The target is phosphate acetyltransferase from Helicobacter pylori, or possibly one domain of it, an enzyme that transfers acetyl groups between coenzyme A and phosphate. The site of interest is a mostly helical patch, with adjoining loops, toward the C-terminal end of the chain shown.

Target sequence: MGLEKKAKKQIKKVVLPESEDERILKAAHRLNAMGAVGLILLGDKEAINSKNLNLNLENVEIIDPSTSHYREEFANSLYELRKSKGLSEQEAEQLVLDKTYFATMLVHSGYAHAMVSGVNHS

The binder was a nanobody of 118 residues, numbered here sequentially along the chain and not by an antibody scheme.

Starting sequence: QVKLEESGGGLVQAGGSLRLSCAASGSTSSIFDMGWFRQAPGKEREFVADIMFPGGITYYADSVKGRFTIYRDNYKNTVYLQMNSLKPEDTAVYYCNAILFGSGREYWGQGTQVTVSS

Here is the predicted structure of the unmutated complex.
Amino acid sequence: MGLEKKAKKQIKKVVLPESEDERILKAAHRLNAMGAVGLILLGDKEAINSKNLNLNLENVEIIDPSTSHYREEFANSLYELRKSKGLSEQEAEQLVLDKTYFATMLVHSGYAHAMVSGVNHS
Amino acid sequence: QVKLEESGGGLVQAGGSLRLSCAASGSTSSIFDMGWFRQAPGKEREFVADIMFPGGITYYADSVKGRFTIYRDNYKNTVYLQMNSLKPEDTAVYYCNAILFGSGREYWGQGTQVTVSS
Repeated sequence: MGLEKKAKKQIKKVVLPESEDERILKAAHRLNAMGAVGLILLGDKEAINSKNLNLNLENVEIIDPSTSHYREEFANSLYELRKSKGLSEQEAEQLVLDKTYFATMLVHSGYAHAMVSGVNHS
Repeated sequence: QVKLEESGGGLVQAGGSLRLSCAASGSTSSIFDMGWFRQAPGKEREFVADIMFPGGITYYADSVKGRFTIYRDNYKNTVYLQMNSLKPEDTAVYYCNAILFGSGREYWGQGTQVTVSS
């Protein structure tokens, strides 16, 4: 379908949902400088920029789940995937605002290839 | 193609514990989530718990929250369901389920019996 075609165009993007962590922002800077992958940070762009970390994030896409144009699509997709498990439409709408859920839906929908989250470092 | 194999079912007294395992084989790199449903005699199959592979997000049916824990083995495509404080109403066949990225295609295991005696 249309999402599969978009996913194939967006191969090798990695989502970093924990943009409030300065260590994650510094890792994004290093990964961006290496040029090996495309990066998506989840968070408020003004909040990230206000940290004044003097980082080069020019090729890094910054998406705020609360205002993203993906929000409705991801809520609908999450609901359809999880309604047989008891998830309501209202719950799906709230869950996609969470950065980890939003990142998961970016990967599921093919807009990103992988994510690095707090679960990986426990 | 993905194949799911459950194990760990059995007979246990109320208040006891069991751990179920579901091992995935085949084309497993495409798995979005894995989880568990259960079906008691004469009842419809109901959701129990699952874990989304991106992010490690877990989700539980209300009837098992606080008693059951789902988790994934870092080195295997295996998911575990730790079931504590078991009740007779937990008696059912437990089925492993996996959903794939993109297509949403589902795969099911053959089921493992859990029997909780009073």

All structures and shifts in binding came from computer predictions, with nothing measured at the bench. Each candidate was made from the best design so far, called the parent sequence, and compared with it. At the outset, the nanobody could not be placed on the target with any confidence.

The first candidate combined two changes in CDR2, G56E/Y59F, at positions with no known contacts. Predicted affinity decreased, and the placement remained uncertain. Neither the added negative charge nor the lost hydroxyl could be singled out as the cause, and both changes were dropped.

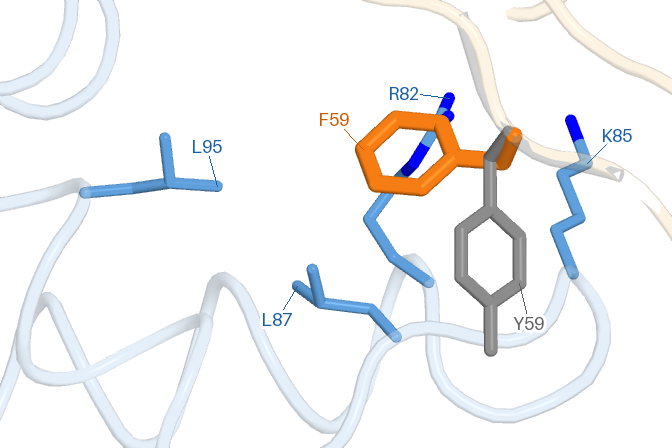
Y59F near the target's Arg82, Lys85, Leu87 and Leu95, with the old binder overlaid on the new position; the old side chain is gray, the new one orange and the target's residues blue. Only one of the repeated predictions is pictured each time, with dashes for its possible hydrogen bonds; a bond that most other predictions lack is treated as absent in the text.

N97Y replaced a small amide in CDR3, also without known contacts, with a large aromatic ring. This lowered predicted affinity. There was still no reliable complex to explain why, and the starting design remained the parent sequence.

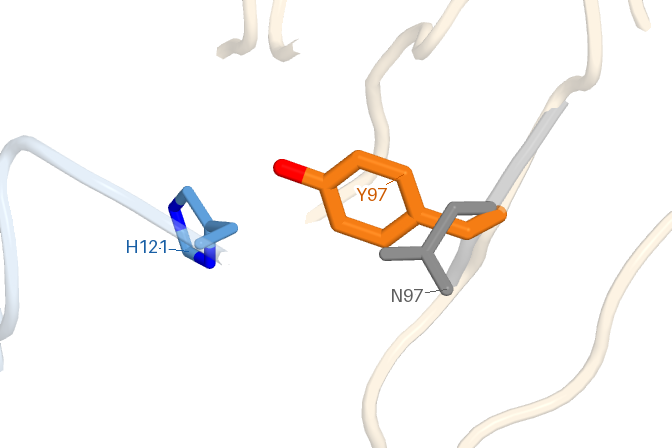
N97Y and the target's His121, with the old binder overlaid on the new position.

In CDR1, S30R exchanged a short serine with no identifiable partner for a long, positively charged arginine. Predicted affinity increased sharply. The nanobody now took up a defined position, with Arg30 hydrogen-bonded to the backbone of the target's His113. Arginine carries several hydrogen-bond donors at the end of a flexible chain, so it probably reached an anchor point that serine could not. S30R became part of the parent sequence.

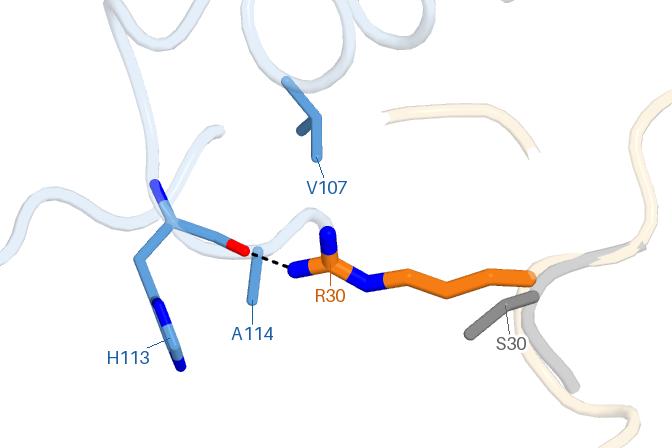
S30R beside the target's Val107, His113 and Ala114, with the old binder overlaid on the new position.

R30G/D33S altered two CDR1 residues. Arg30 made the bond to His113, while the binder's Asp33 formed salt bridges with the target's Arg82 and Lys85. The result was a large decrease in predicted affinity, and the complex was no longer well defined. Glycine has no side chain to offer and serine has no charge, so either loss, or both, could have been responsible. The pair was discarded.

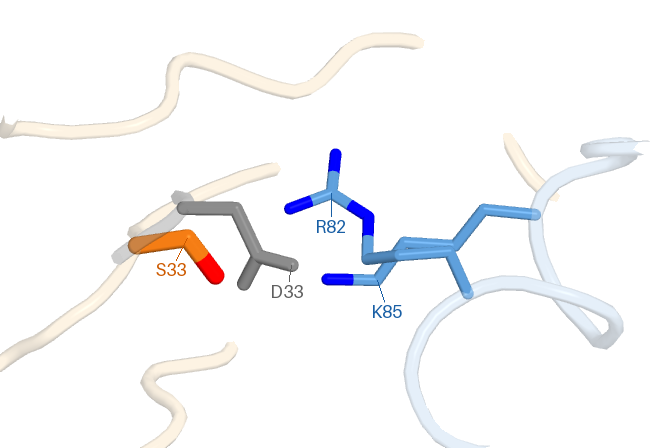
D33S with the target's Arg82 and Lys85.

The binder's Phe101, in CDR3, rested against the target's Thr104 and Val107, and F101S swapped its ring for a small hydroxyl group. Predicted affinity fell. Ser101 only grazed the target's Leu81 and His108, and the whole nanobody shifted. Its Phe32 moved from Leu78 to His108, its Asp50 settled against Lys85, and its Pro54 met Thr104. The hydrogen bonds from Arg30 to His113 and from the Pro54 backbone to the target's Tyr101 were lost. The ring seemed to help seat the binder by covering a partly nonpolar surface, and it stayed.

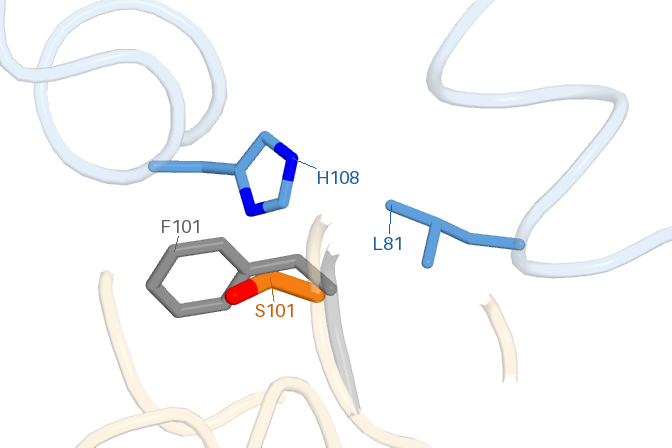
F101S near the target's Leu81 and His108, with the old binder overlaid on the new position.

R30F put an aromatic ring in place of the arginine bonded to the His113 backbone. Predicted affinity dropped steeply, and no dependable placement remained. Phenylalanine is large but its side chain cannot donate a hydrogen bond, which suggested that arginine's value lay in its polar tip as well as its reach. Arg30 was retained.

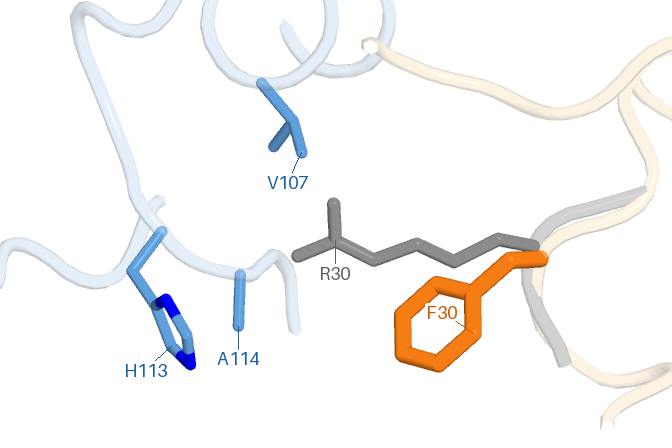
R30F by the target's Val107, His113 and Ala114, with the variant overlaid on the earlier design's position.

Like Asp33, the binder's Asp50 in CDR2 formed salt bridges with Arg82 and Lys85. D50T substituted a neutral residue of similar size. A large decrease in predicted affinity followed, along with the loss of a defined complex. Threonine's hydroxyl was probably a poor replacement for a carboxylate facing two positive charges, and the change was rejected.

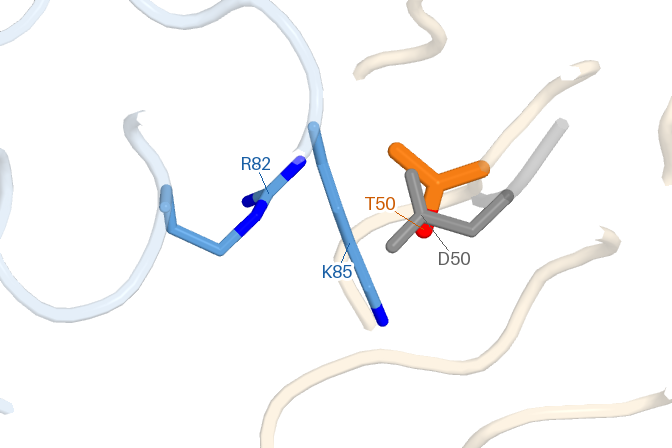
D50T with the target's Arg82 and Lys85.

F32L trimmed a CDR1 ring that lay against the target's Leu78, Arg82 and Thr104 to a smaller, still hydrophobic side chain. Predicted affinity increased. Leu32 itself kept only the contact with Arg82, but other binder residues gained: Asp33 now nestled against Arg82, and Ile99 in CDR3 against Leu81 and Lys85. The smaller residue may have let its neighbors fit more closely, a reminder that one side chain can touch less while the interface improves. The parent sequence now carried S30R/F32L.

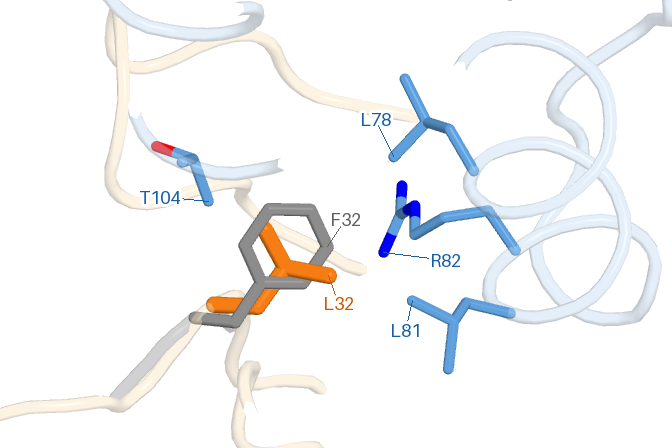
F32L among the target's Leu78, Leu81, Arg82 and Thr104.

The binder's Gly104, in CDR3, just brushed the target's Leu81 and His108. G104Q gave it a long polar side chain, and predicted affinity decreased greatly. Gln104 found no lasting partner, and Ile99 lost its contacts with Leu81 and Lys85. Glycine takes little room and permits backbone angles that other residues find costly, and either property might have mattered to this loop. The glycine was kept.

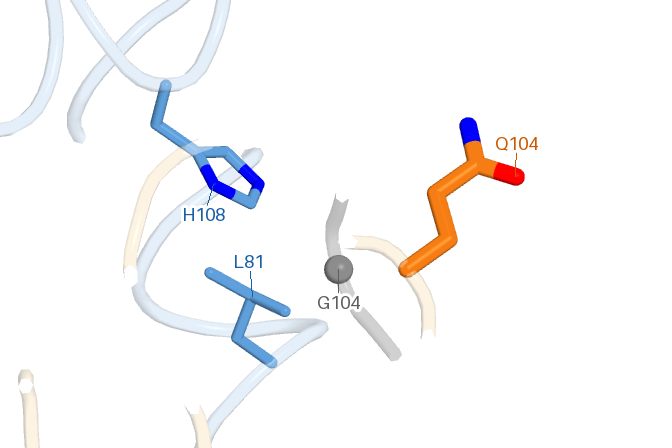
G104Q near the target's Leu81 and His108.

I57K introduced a positive charge in CDR2, where the isoleucine leaned on the target's Tyr101. Predicted affinity was essentially unchanged. Lys57 lay against the target's Leu95 instead, and the binder's Tyr59 gained both a hydrogen bond and close contact with Glu91. Lysine's long hydrocarbon stem can stand in for a nonpolar residue, and the new contacts apparently just balanced the old. The parent sequence stayed as it was.

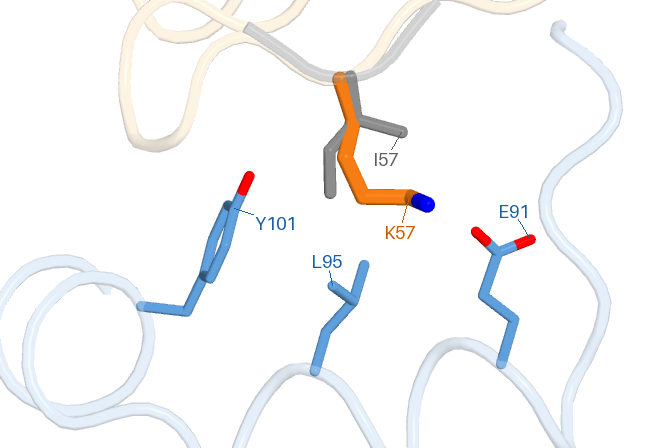
I57K with the target's Glu91, Leu95 and Tyr101.

F53W enlarged a CDR2 ring that had no consistent contact with the target. Predicted affinity held about level. Tryptophan did not engage the target either, so its extra surface presumably had nothing to work on, and it was not adopted.

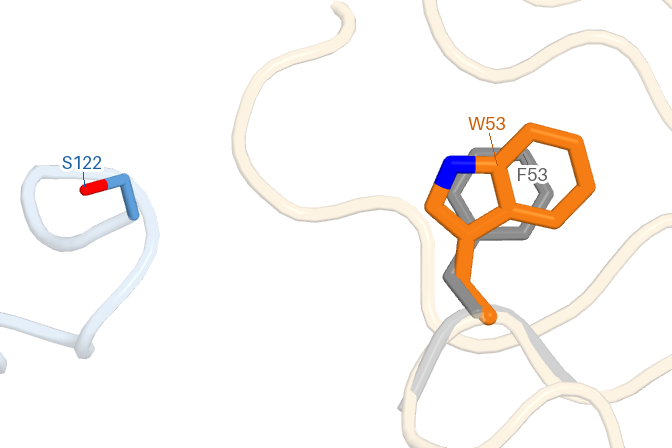
F53W and the target's Ser122.

D50Q returned to the aspartate that paired with Arg82 and Lys85 and now also pressed against the lysine. Predicted affinity fell a long way, and the nanobody's position became uncertain. Glutamine can form hydrogen bonds but, like threonine, is neutral, which again pointed to charge. It was set aside.

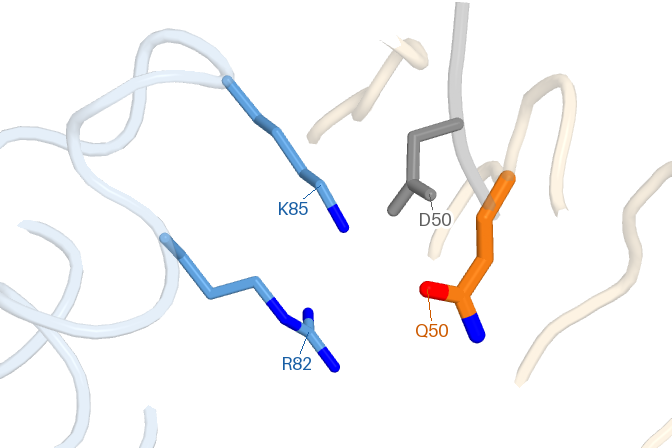
D50Q with the target's Arg82 and Lys85.

D50Y tried a bulky aromatic residue against the same Arg82 and Lys85. Here too the decrease in predicted affinity was large, with no reliable complex. Aromatic rings can interact favorably with positive groups, but replacements of three different sizes had now all fared badly. The missing negative charge was the simplest shared explanation, and Asp50 remained.

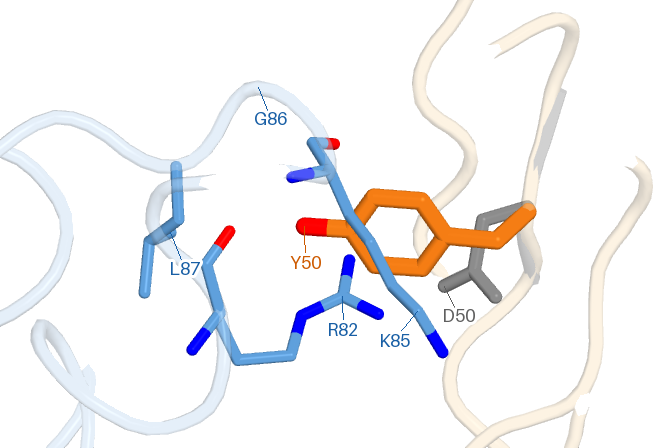
D50Y by the target's Arg82, Lys85, Gly86 and Leu87, with the variant overlaid on the earlier design's position.

G104R placed a long, charged side chain on the CDR3 glycine that lightly touched Leu81 and His108. It caused a steep decrease in predicted affinity. Arg104 made no stable contact, and the losses spread to other loops: Arg30 gave up its bond to His113, Asp33 its close fit against Arg82, and Pro54 its packing on the target's Tyr101. Since neutral glutamine had also done poorly, bulk or reduced backbone freedom was a likelier cause than charge alone. Gly104 stayed.

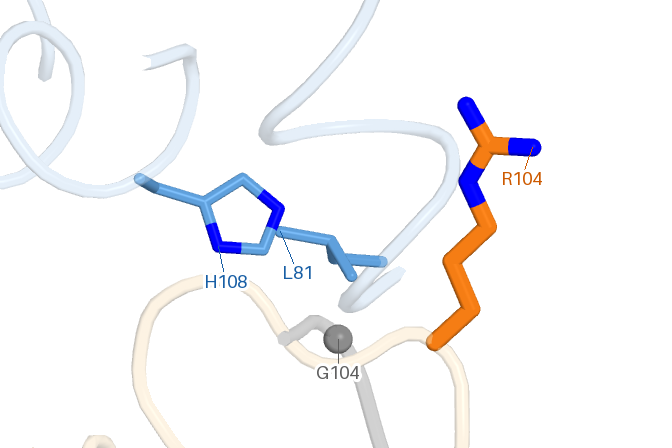
G104R near the target's Leu81 and His108.

R30H/Y59Q changed both the arginine bonded to His113 and a CDR2 tyrosine that lay across the target's Arg82, Gly86 and Leu87. Predicted affinity decreased substantially. His30 had no persistent contact, perhaps because it was too short, while Gln59 hydrogen-bonded to Arg82. The nanobody moved, bringing Pro54 against the target's Thr104 and Met115 but breaking its backbone bond to Tyr101. The binder's Asp33 and Met52 also lost their packing on Arg82. The blame could not be divided between the two changes, and neither was kept.

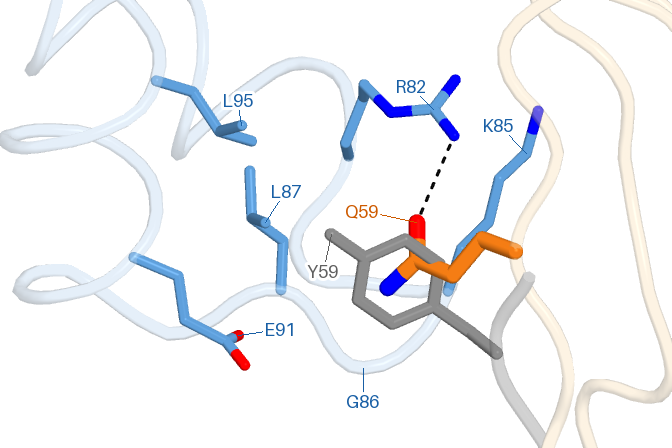
Y59Q amid the target's Arg82, Lys85, Gly86, Leu87, Glu91 and Leu95.

Y59E replaced only the tyrosine, putting an acid where the ring had covered Arg82, Gly86 and Leu87. Predicted affinity was much lower. Glu59 formed a hydrogen bond with the target's Tyr101 instead of pairing with Arg82, and Ile99 came away from Leu81 and Lys85. A new polar bond apparently could not make up for the ring's broad surface, and an acid was not automatically useful near this basic patch. Tyr59 was left in place.

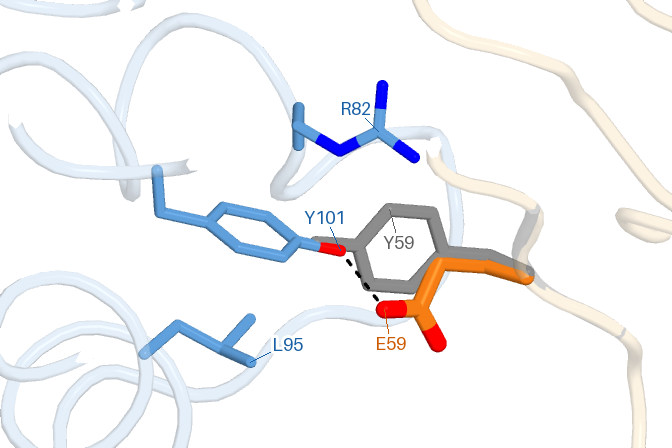
Y59E with the target's Arg82, Leu95 and Tyr101, with the old binder overlaid on the new position.

I57K/T58I changed adjacent CDR2 residues: Ile57, which rested on the target's Tyr101, and Thr58, which had no regular contact. Predicted affinity rose. Lys57 again lay against Leu95, and Ile58 stayed out of steady contact. Elsewhere, Pro54 picked up the target's Thr104 and Ile99 let go of Lys85. Because I57K alone had been neutral in the same parent sequence, the gain appeared to require T58I, either by itself or together with the lysine. The contacts did not explain how, although an indirect effect on loop shape was possible. Both changes were kept.

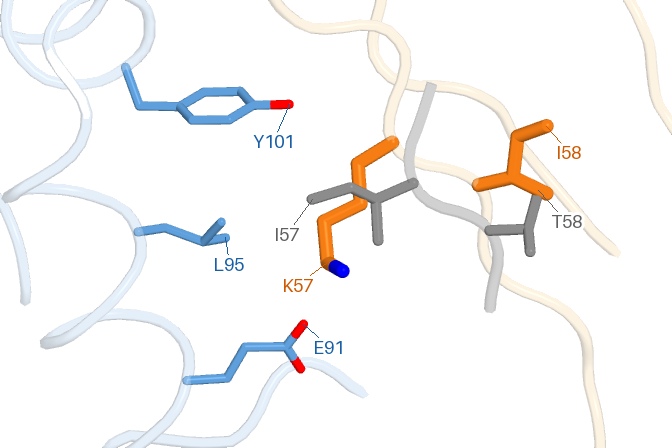
I57K/T58I near the target's Glu91, Leu95 and Tyr101.

That candidate was the best overall. It carried S30R/F32L/I57K/T58I and had a confidently modelled interface, with predicted affinity far above that of the start.

Final sequence: QVKLEESGGGLVQAGGSLRLSCAASGSTSRILDMGWFRQAPGKEREFVADIMFPGGKIYYADSVKGRFTIYRDNYKNTVYLQMNSLKPEDTAVYYCNAILFGSGREYWGQGTQVTVSS

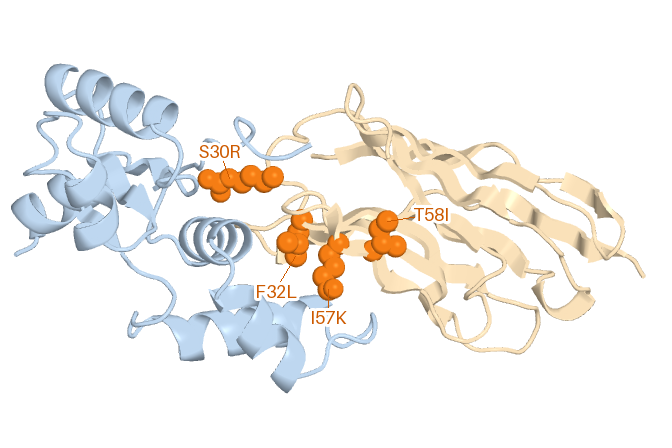
The whole final complex, with the target pale blue, the binder pale orange and the side chains that differ from the start as orange spheres.

The predictions favored a binder built around the target's Arg82 and Lys85. In the final model, the binder's Asp33 and Asp50 formed salt bridges with both, and the case for a negative charge was clearest at position 50, since Asp33 was never changed alone. Leu32, Met52 and Tyr59 surrounded Arg82, while Lys85 was flanked by the framework's Phe37 and Phe47 and hydrogen-bonded to Asn97. A further anchor came from a long hydrogen-bond donor at position 30, where only arginine was seen to reach the His113 backbone.

Around those polar contacts, the predictions favored well-fitted nonpolar surface: leucine over phenylalanine at binder position 32, a ring at 59 against Arg82 and Leu87, and a ring at 101 against Thr104, Val107 and His108. The binder's Ile99 covered Leu81, and the backbones of its Pro54 and Gly102 bonded to the target's Tyr101 and His108, respectively. Lysine at 57 was favored when accompanied by isoleucine at 58, while a bigger ring at 53 added nothing. The changes to avoid, by these predictions, were neutralizing Asp50, giving up Arg30, replacing the rings at 59 or 101 with smaller polar residues, and adding a long side chain at the binder's Gly104.